Scientist: The target is a DUF1934 domain-containing protein: MKIRMRNTIQFDEQLEVIDQLYDVEVHEKGDYSYLLFYNEEKEKVVIKFHGQELVMSRFSNPKTIMRFLKDSDSLAYIPTPMGMQEFIIQTNRYQVDGQKIELDYQLQNQEGHPFASYQLEITWG

The starting binder is a nanobody, numbered sequentially along its chain: QVQLQESGGGLVQPGGSLRLSCAASGTTGFPLNAGWYRQAPGKERELVASIFLSRLIGYAESVEGRFTISRDNVKNTLYLQMNSLKPEDTAMYYCRDDLRGSWGQGTQVTVSS

Computed backbone of the complex, before any changes:
Amino acid sequence: MKIRMRNTIQFDEQLEVIDQLYDVEVHEKGDYSYLLFYNEEKEKVVIKFHGQELVMSRFSNPKTIMRFLKDSDSLAYIPTPMGMQEFIIQTNRYQVDGQKIELDYQLQNQEGHPFASYQLEITWG
Amino acid sequence: QVQLQESGGGLVQPGGSLRLSCAASGTTGFPLNAGWYRQAPGKERELVASIFLSRLIGYAESVEGRFTISRDNVKNTLYLQMNSLKPEDTAMYYCRDDLRGSWGQGTQVTVSS
Repeated sequence: MKIRMRNTIQFDEQLEVIDQLYDVEVHEKGDYSYLLFYNEEKEKVVIKFHGQELVMSRFSNPKTIMRFLKDSDSLAYIPTPMGMQEFIIQTNRYQVDGQKIELDYQLQNQEGHPFASYQLEITWG
Repeated sequence: QVQLQESGGGLVQPGGSLRLSCAASGTTGFPLNAGWYRQAPGKERELVASIFLSRLIGYAESVEGRFTISRDNVKNTLYLQMNSLKPEDTAMYYCRDDLRGSWGQGTQVTVSS
């Protein structure tokens, strides 16, 4: 079973598309679905989600956690050159339809100033 | 895939300066997340300087104030300006695309009197 992670990143006039395909394990527990795979760095990635929330955890050292909420801002904890940083995530679109997730979001600093915009499409099967 | 090629290494006296370059190909601009790393003989590879989302810049404590990372998106190039070089800065220097995990082949910097 495969997962496709297609992320379009926009910063100023620069656009980067990261399109990656991995082997995935899919699990259901309670109201949550889980997508488990290993990235190109051989780090475990867990996507835990339902119709209103998605949490992506990357088991790097230190661990990256990004939480997305359909109707509100949330937080990301990301390793950066300045150490672990907390960013605000503004989720502009979150849709789960069958085996497809569409997630449009923006990372912002703690003052609410945008850094980059993301369009993430996740498909599996 | 992004391909990275470093240049600008060499032999220099303590207190001297060098400018390293990393040219990217396979992309329309230089990767948004990128860094310089180094590995001295017998030591682990360590971060020297990096850029996150083209805006956040950080340096290893040992090089802060002496080294400057920058990027030129028109030339698809990442730079490391190294000033006030010390023998401890002797290492192979590598450029990395931190989004994709791609490495260059490295360029040697040797600081000796």

Colleague: All structures and binding outcomes here are computational predictions, not measurements.

Scientist: Could you say whether p.Leu32Ile with p.Arg55Ile is favourable for binding?

Colleague: No, it is predicted to be unfavourable, so the starting design remains our reference, the best so far. Its CDR1 Leu32 rests against target Ile9, Phe11, Gln14 and Glu16, while CDR2 Arg55 meets target Phe11 and forms a salt bridge with Asp12. Isoleucine cannot supply that charge, but the mutant has no reliable placement, and neither mutation can be blamed alone.

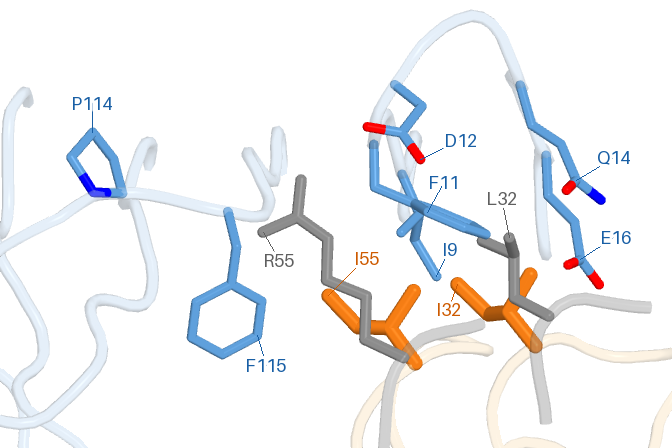
Binder mutations p.Leu32Ile and p.Arg55Ile, with old side chains gray, new ones orange, and target residues including Phe11, Asp12 and Glu16 blue. Dashes in these pictures mark polar contacts in a single prediction; the description keeps to bonds found in a majority of the models.

Scientist: Good or bad for binding: p.Thr27Lys?

Colleague: Good, by prediction, and it becomes the reference. Thr27 in CDR1 has no consistent partner, whereas the longer, positive lysine forms a salt bridge with target Glu16, plausibly explaining the gain. Binder Leu99 also gains contact with Glu16, while binder Ser54 eases off target Phe11.

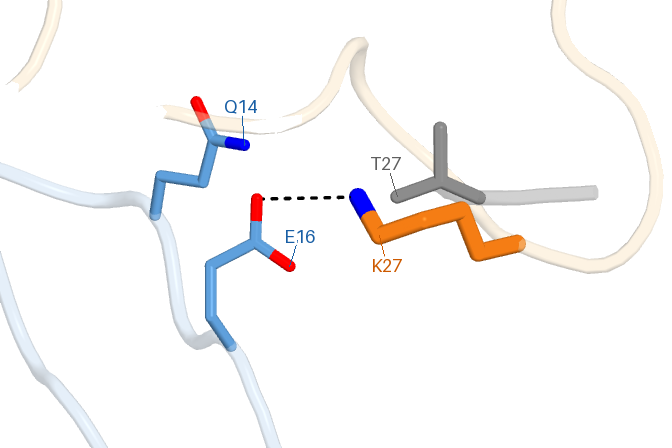
Binder p.Thr27Lys with target Gln14 and Glu16.

Scientist: Do p.Leu32Tyr, p.Leu53Phe and p.Leu99Ile make this a better binder?

Colleague: No, a far worse one is predicted, so the reference stands. Binder Leu32 touches target Phe11, Gln14 and Glu16; Leu53 touches target Phe11, Phe115 and Ala116; Leu99 touches target Glu16 and Ile18. Larger rings or altered branching may fit these strands poorly, but no dependable complex emerges to show it.

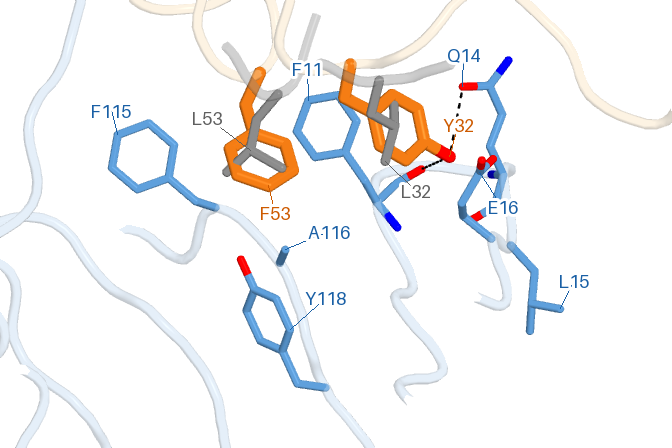
Binder p.Leu32Tyr and p.Leu53Phe with target Phe11, Glu16 and Phe115.

Scientist: Is p.Ser54Gly with p.Leu99Arg a favourable change?

Colleague: No, it is computed as strongly unfavourable and is dropped. Binder Ser54 only grazes target Phe11, whereas CDR3 Leu99 lies against target Glu16 and Ile18. Putting a charge into that nonpolar contact may be costly, though the mutant's position is uncertain.

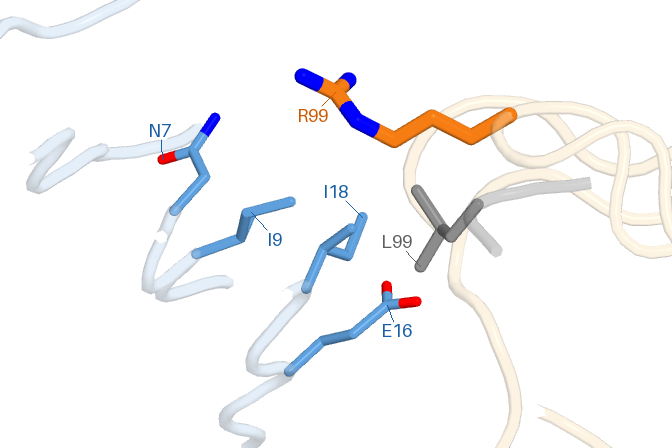
Binder p.Leu99Arg with target Ile9, Glu16 and Ile18.

Scientist: Good or bad: p.Phe52Tyr, p.Leu53Ile and p.Arg100Asn?

Colleague: Very bad in the predictions; the reference stays. Binder Phe52 sits against target Ile78, Thr80, Pro81 and Phe87, and Leu53 against the target's Phe11 and Phe115 rings. CDR3 Arg100 pairs with target Glu16 and hydrogen-bonds to the Val17 backbone. Asparagine lacks its charge and reach, but with three mutations and no trustworthy structure, the cause stays open.

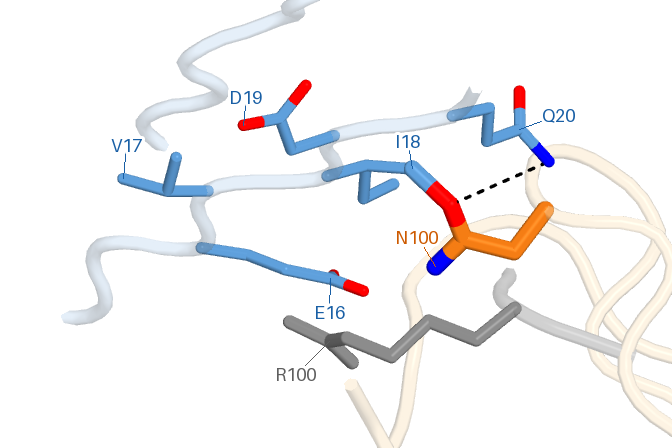
Binder p.Arg100Asn with target Glu16, Val17, Ile18 and Gln20.

Scientist: Does p.Gly101Tyr improve the binder?

Colleague: Yes, it is predicted to, and it joins the reference. Gly101 in CDR3 scarcely reaches the target loop at Glu40 and Glu41. Tyrosine lies against both, suggesting that its ring covers surface that glycine leaves unused.

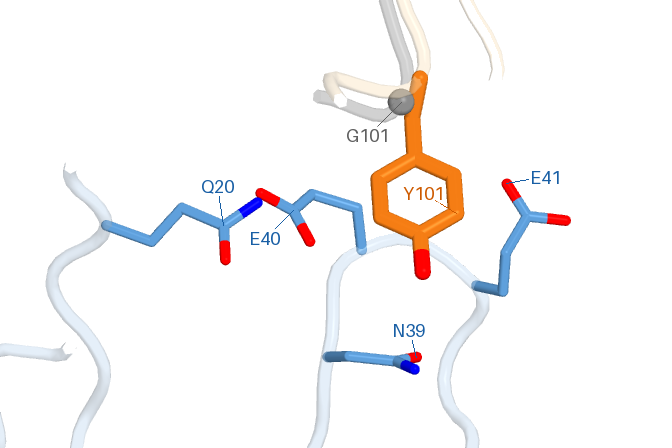
Binder p.Gly101Tyr with target Asn39, Glu40 and Glu41.

Scientist: Would you call p.Leu32His favourable?

Colleague: No, strongly unfavourable as modelled, so leucine stays. Histidine keeps the contacts with target Phe11, Gln14 and Glu16, even adding a hydrogen bond to Glu16. However, binder Phe30 loses its backbone hydrogen bond to Gln14, Leu99 leaves Glu16, and binder Asp97 brings a like charge near that glutamate. A polar ring here may unsettle more than its extra bond repays.

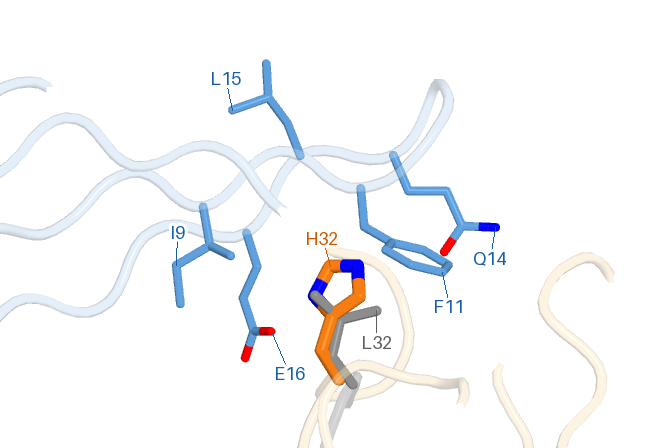
Binder p.Leu32His with target Phe11, Gln14 and Glu16.

Scientist: Good or bad for binding: p.Gly29Tyr, p.Ser50Leu and p.Gly58Ile?

Colleague: Very bad, by computation, and none is kept. Binder Gly29 just brushes target Gln14, as Ser50 and Gly58 do target Pro81. Added bulk could crowd the interface or distort the binder's loops, but no reliable arrangement is available to tell.

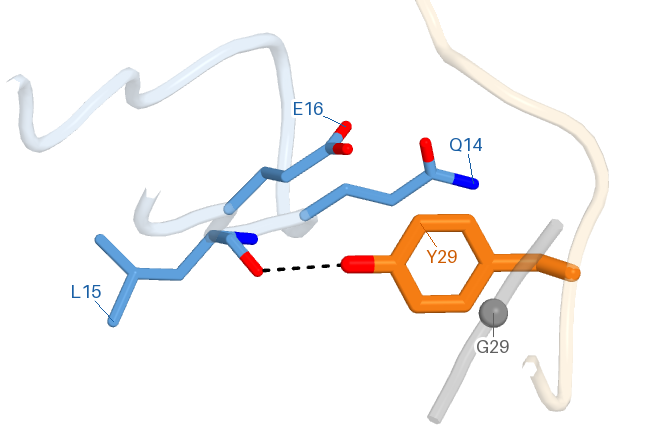
Binder p.Gly29Tyr with target Gln14, Leu15 and Glu16.

Scientist: Do p.Leu32Met, p.Leu53Tyr and p.Leu99Phe give a better binder?

Colleague: No, a worse one is expected, leaving the reference unchanged. Met32 preserves leucine's contacts, Tyr53 adds target Ala116 and a hydrogen bond to target Tyr118, and Phe99 reaches target Ile9. Meanwhile, binder Phe52 loses target Phe87, and binder Leu56 loses target Thr80 and Phe115. Those CDR2 losses may outweigh the gains.

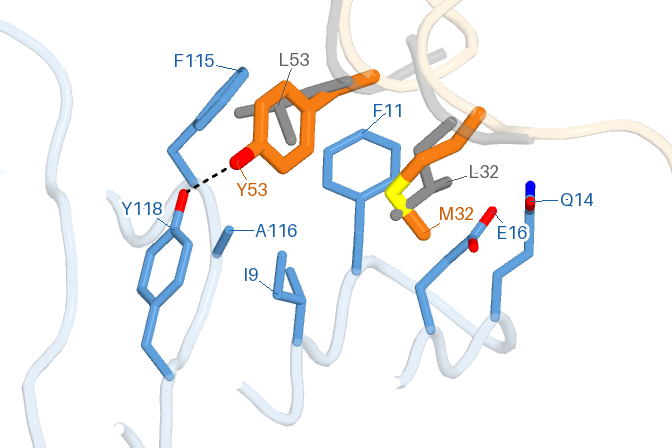
Binder p.Leu32Met and p.Leu53Tyr with target Phe11, Phe115 and Tyr118.

Scientist: Are p.Phe52Tyr, p.Ile57Leu and p.Arg100Ser favourable together?

Colleague: No, the prediction is strongly unfavourable, and they are discarded. The design cannot be placed with confidence. Binder Ile57 only skims target Pro81 and Met82, so likelier causes are a hydroxyl in Phe52's largely nonpolar site or losing Arg100's salt bridge to target Glu16. Both designs with Tyr52 also replace Arg100, leaving those explanations entangled.

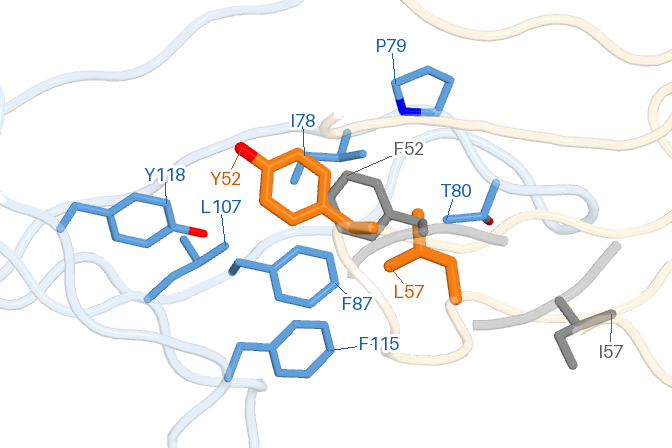
Binder p.Phe52Tyr and p.Ile57Leu with target Ile78, Thr80 and Phe87.

Scientist: Good or bad: p.Phe52Trp, p.Leu56Phe and p.Ile57Val?

Colleague: Good, as predicted, and all three enter the reference. Trp52 retains target Thr80, Pro81 and Phe87 but loses Ile78. Leu56's packing against target Thr80, Met82 and Phe115 gives way to Phe56's light touch on Pro81 and Met82, while Val57 stays peripheral. The broader tryptophan ring may suit this patch, but the contacts do not explain the gain.

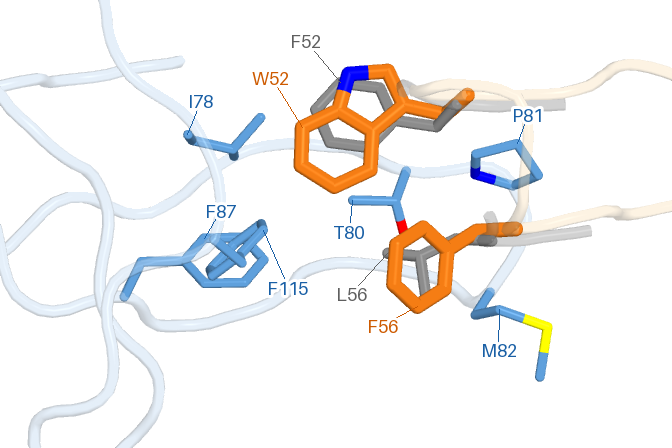
Binder p.Phe52Trp and p.Leu56Phe with target Thr80, Pro81, Met82 and Phe87.

Scientist: Does p.Arg55Phe make it a better binder?

Colleague: No, a worse one in the model, so arginine remains. Phenylalanine still meets target Phe11 but forfeits the salt bridge to Asp12. New packing of binder Ser50 on target Pro81 and binder Phe56 on target Phe115 apparently cannot replace that charge pair.

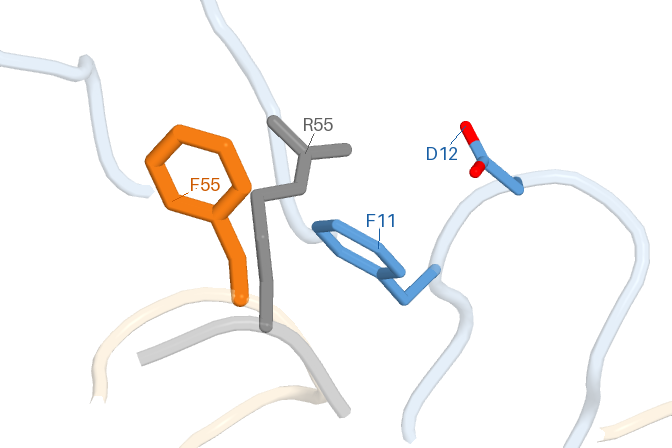
Binder p.Arg55Phe with target Phe11 and Asp12.

Scientist: Could you say whether p.Ser50Gly, p.Arg96Gly and p.Leu99Phe are favourable?

Colleague: No, they are predicted to be strongly unfavourable together; the reference holds. Position 50 still hardly meets the target, Gly96 gives up arginine's salt bridge to target Glu41, and Phe99 keeps target Ile18 but not Glu16. The binder shifts, gaining some contacts, but its Lys27 and Arg100 both lose their bridges to Glu16, and its Phe30 loses the bond to target Gln14. That broken polar network probably matters.

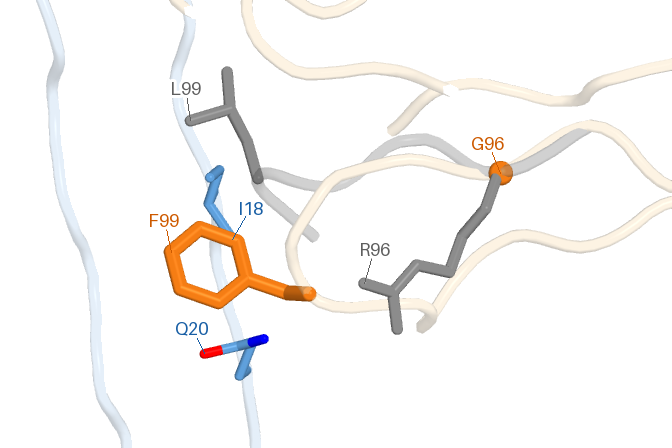
Binder p.Leu99Phe and p.Arg96Gly with target Ile18 and Gln20, the old binder overlaid on the new pose.

Scientist: Good or bad for binding: p.Pro31Arg with p.Trp52Met?

Colleague: Very bad, by prediction, and neither is retained. Binder Pro31 lightly touches target Glu16 and may stiffen CDR1, while Trp52 covers target Thr80, Pro81 and Phe87. Losing either the rigidity or the flat ring could hurt, but the mutant's placement is too uncertain to say.

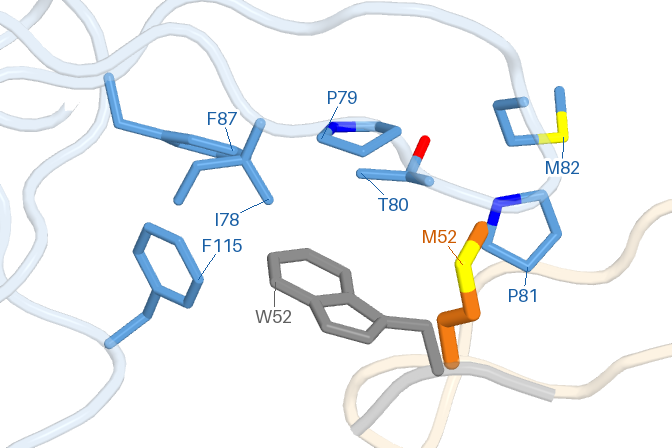
Binder p.Trp52Met overlaid on the earlier pose, with target Thr80, Pro81 and Phe87.

Scientist: Is the binder better with p.Gly58Thr?

Colleague: No, it is computed to be far worse, so glycine stays. Gly58 in CDR2 barely reaches target Pro81; threonine presses against it and hydrogen-bonds to its backbone. These contacts do not explain the loss. Perhaps the binder needs glycine's small size or backbone freedom, which would also fit the design containing Ile58.

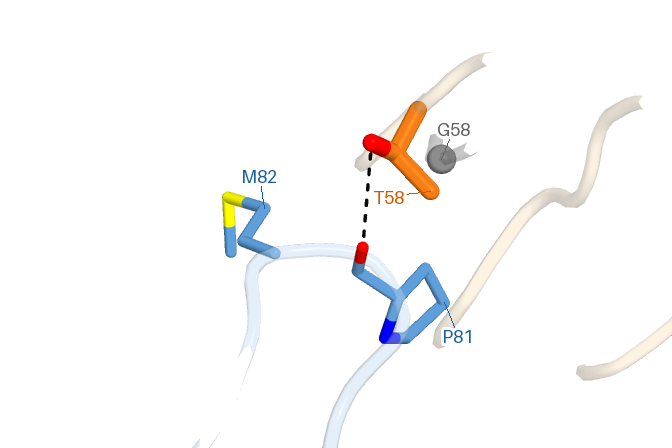
Binder p.Gly58Thr with target Pro81 and Met82.

Scientist: Is p.Asn33Asp with p.Ser54Gly favourable for binding?

Colleague: Yes, favourable in the predictions, and both join the reference. Neither asparagine nor aspartate at CDR1 position 33 steadily contacts the target, and Gly54 loses serine's faint touch on target Phe11. Binder framework Asn73 gains a hydrogen bond to target Gln14, so the benefit may be indirect, with neither mutation isolated as its source.

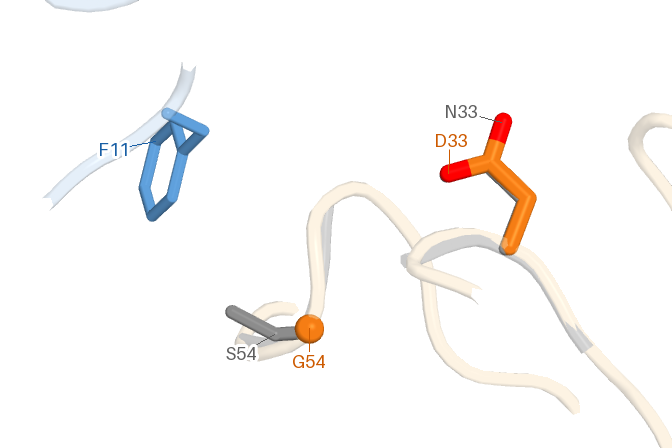
Binder p.Ser54Gly and p.Asn33Asp with target Phe11.

Scientist: Which design is best overall?

Colleague: This reference, predicted to be far better than the start, with a confidently modelled interface. It carries p.Thr27Lys, p.Asn33Asp, p.Phe52Trp, p.Ser54Gly, p.Leu56Phe, p.Ile57Val and p.Gly101Tyr: QVQLQESGGGLVQPGGSLRLSCAASGKTGFPLDAGWYRQAPGKERELVASIWLGRFVGYAESVEGRFTISRDNVKNTLYLQMNSLKPEDTAMYYCRDDLRYSWGQGTQVTVSS

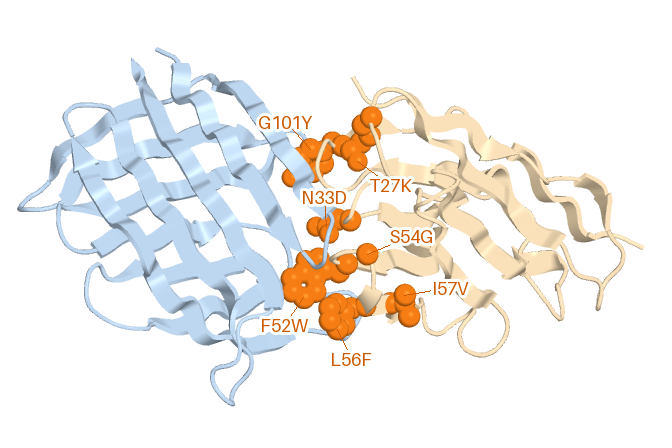
The whole final complex, target pale blue and binder pale orange, with side chains that differ from the start as orange spheres.

Scientist: What does this target want from a binder?

Colleague: The predictions favour positive side chains facing its acids: binder Lys27 and Arg100 at target Glu16, Arg55 at target Asp12, and Arg96 at target Glu41. They favour binder leucines at 32, 53 and 99 along the target's strands, and binder Phe30, Arg71 and Asn73 hydrogen-bond to target Gln14. Binder aromatics complete the modelled interface: Trp52 against target Thr80, Pro81, Phe87, Leu107 and Phe115, Phe56 against target Phe11 and Met82, and Tyr101 against target Glu40 and Glu41.

Single mutations give the clearest support for Lys27, Leu32, Arg55, Gly58 and Tyr101. The predictions argue against removing salt bridges, putting histidine at binder position 32 or enlarging Gly58, even when new contacts appear.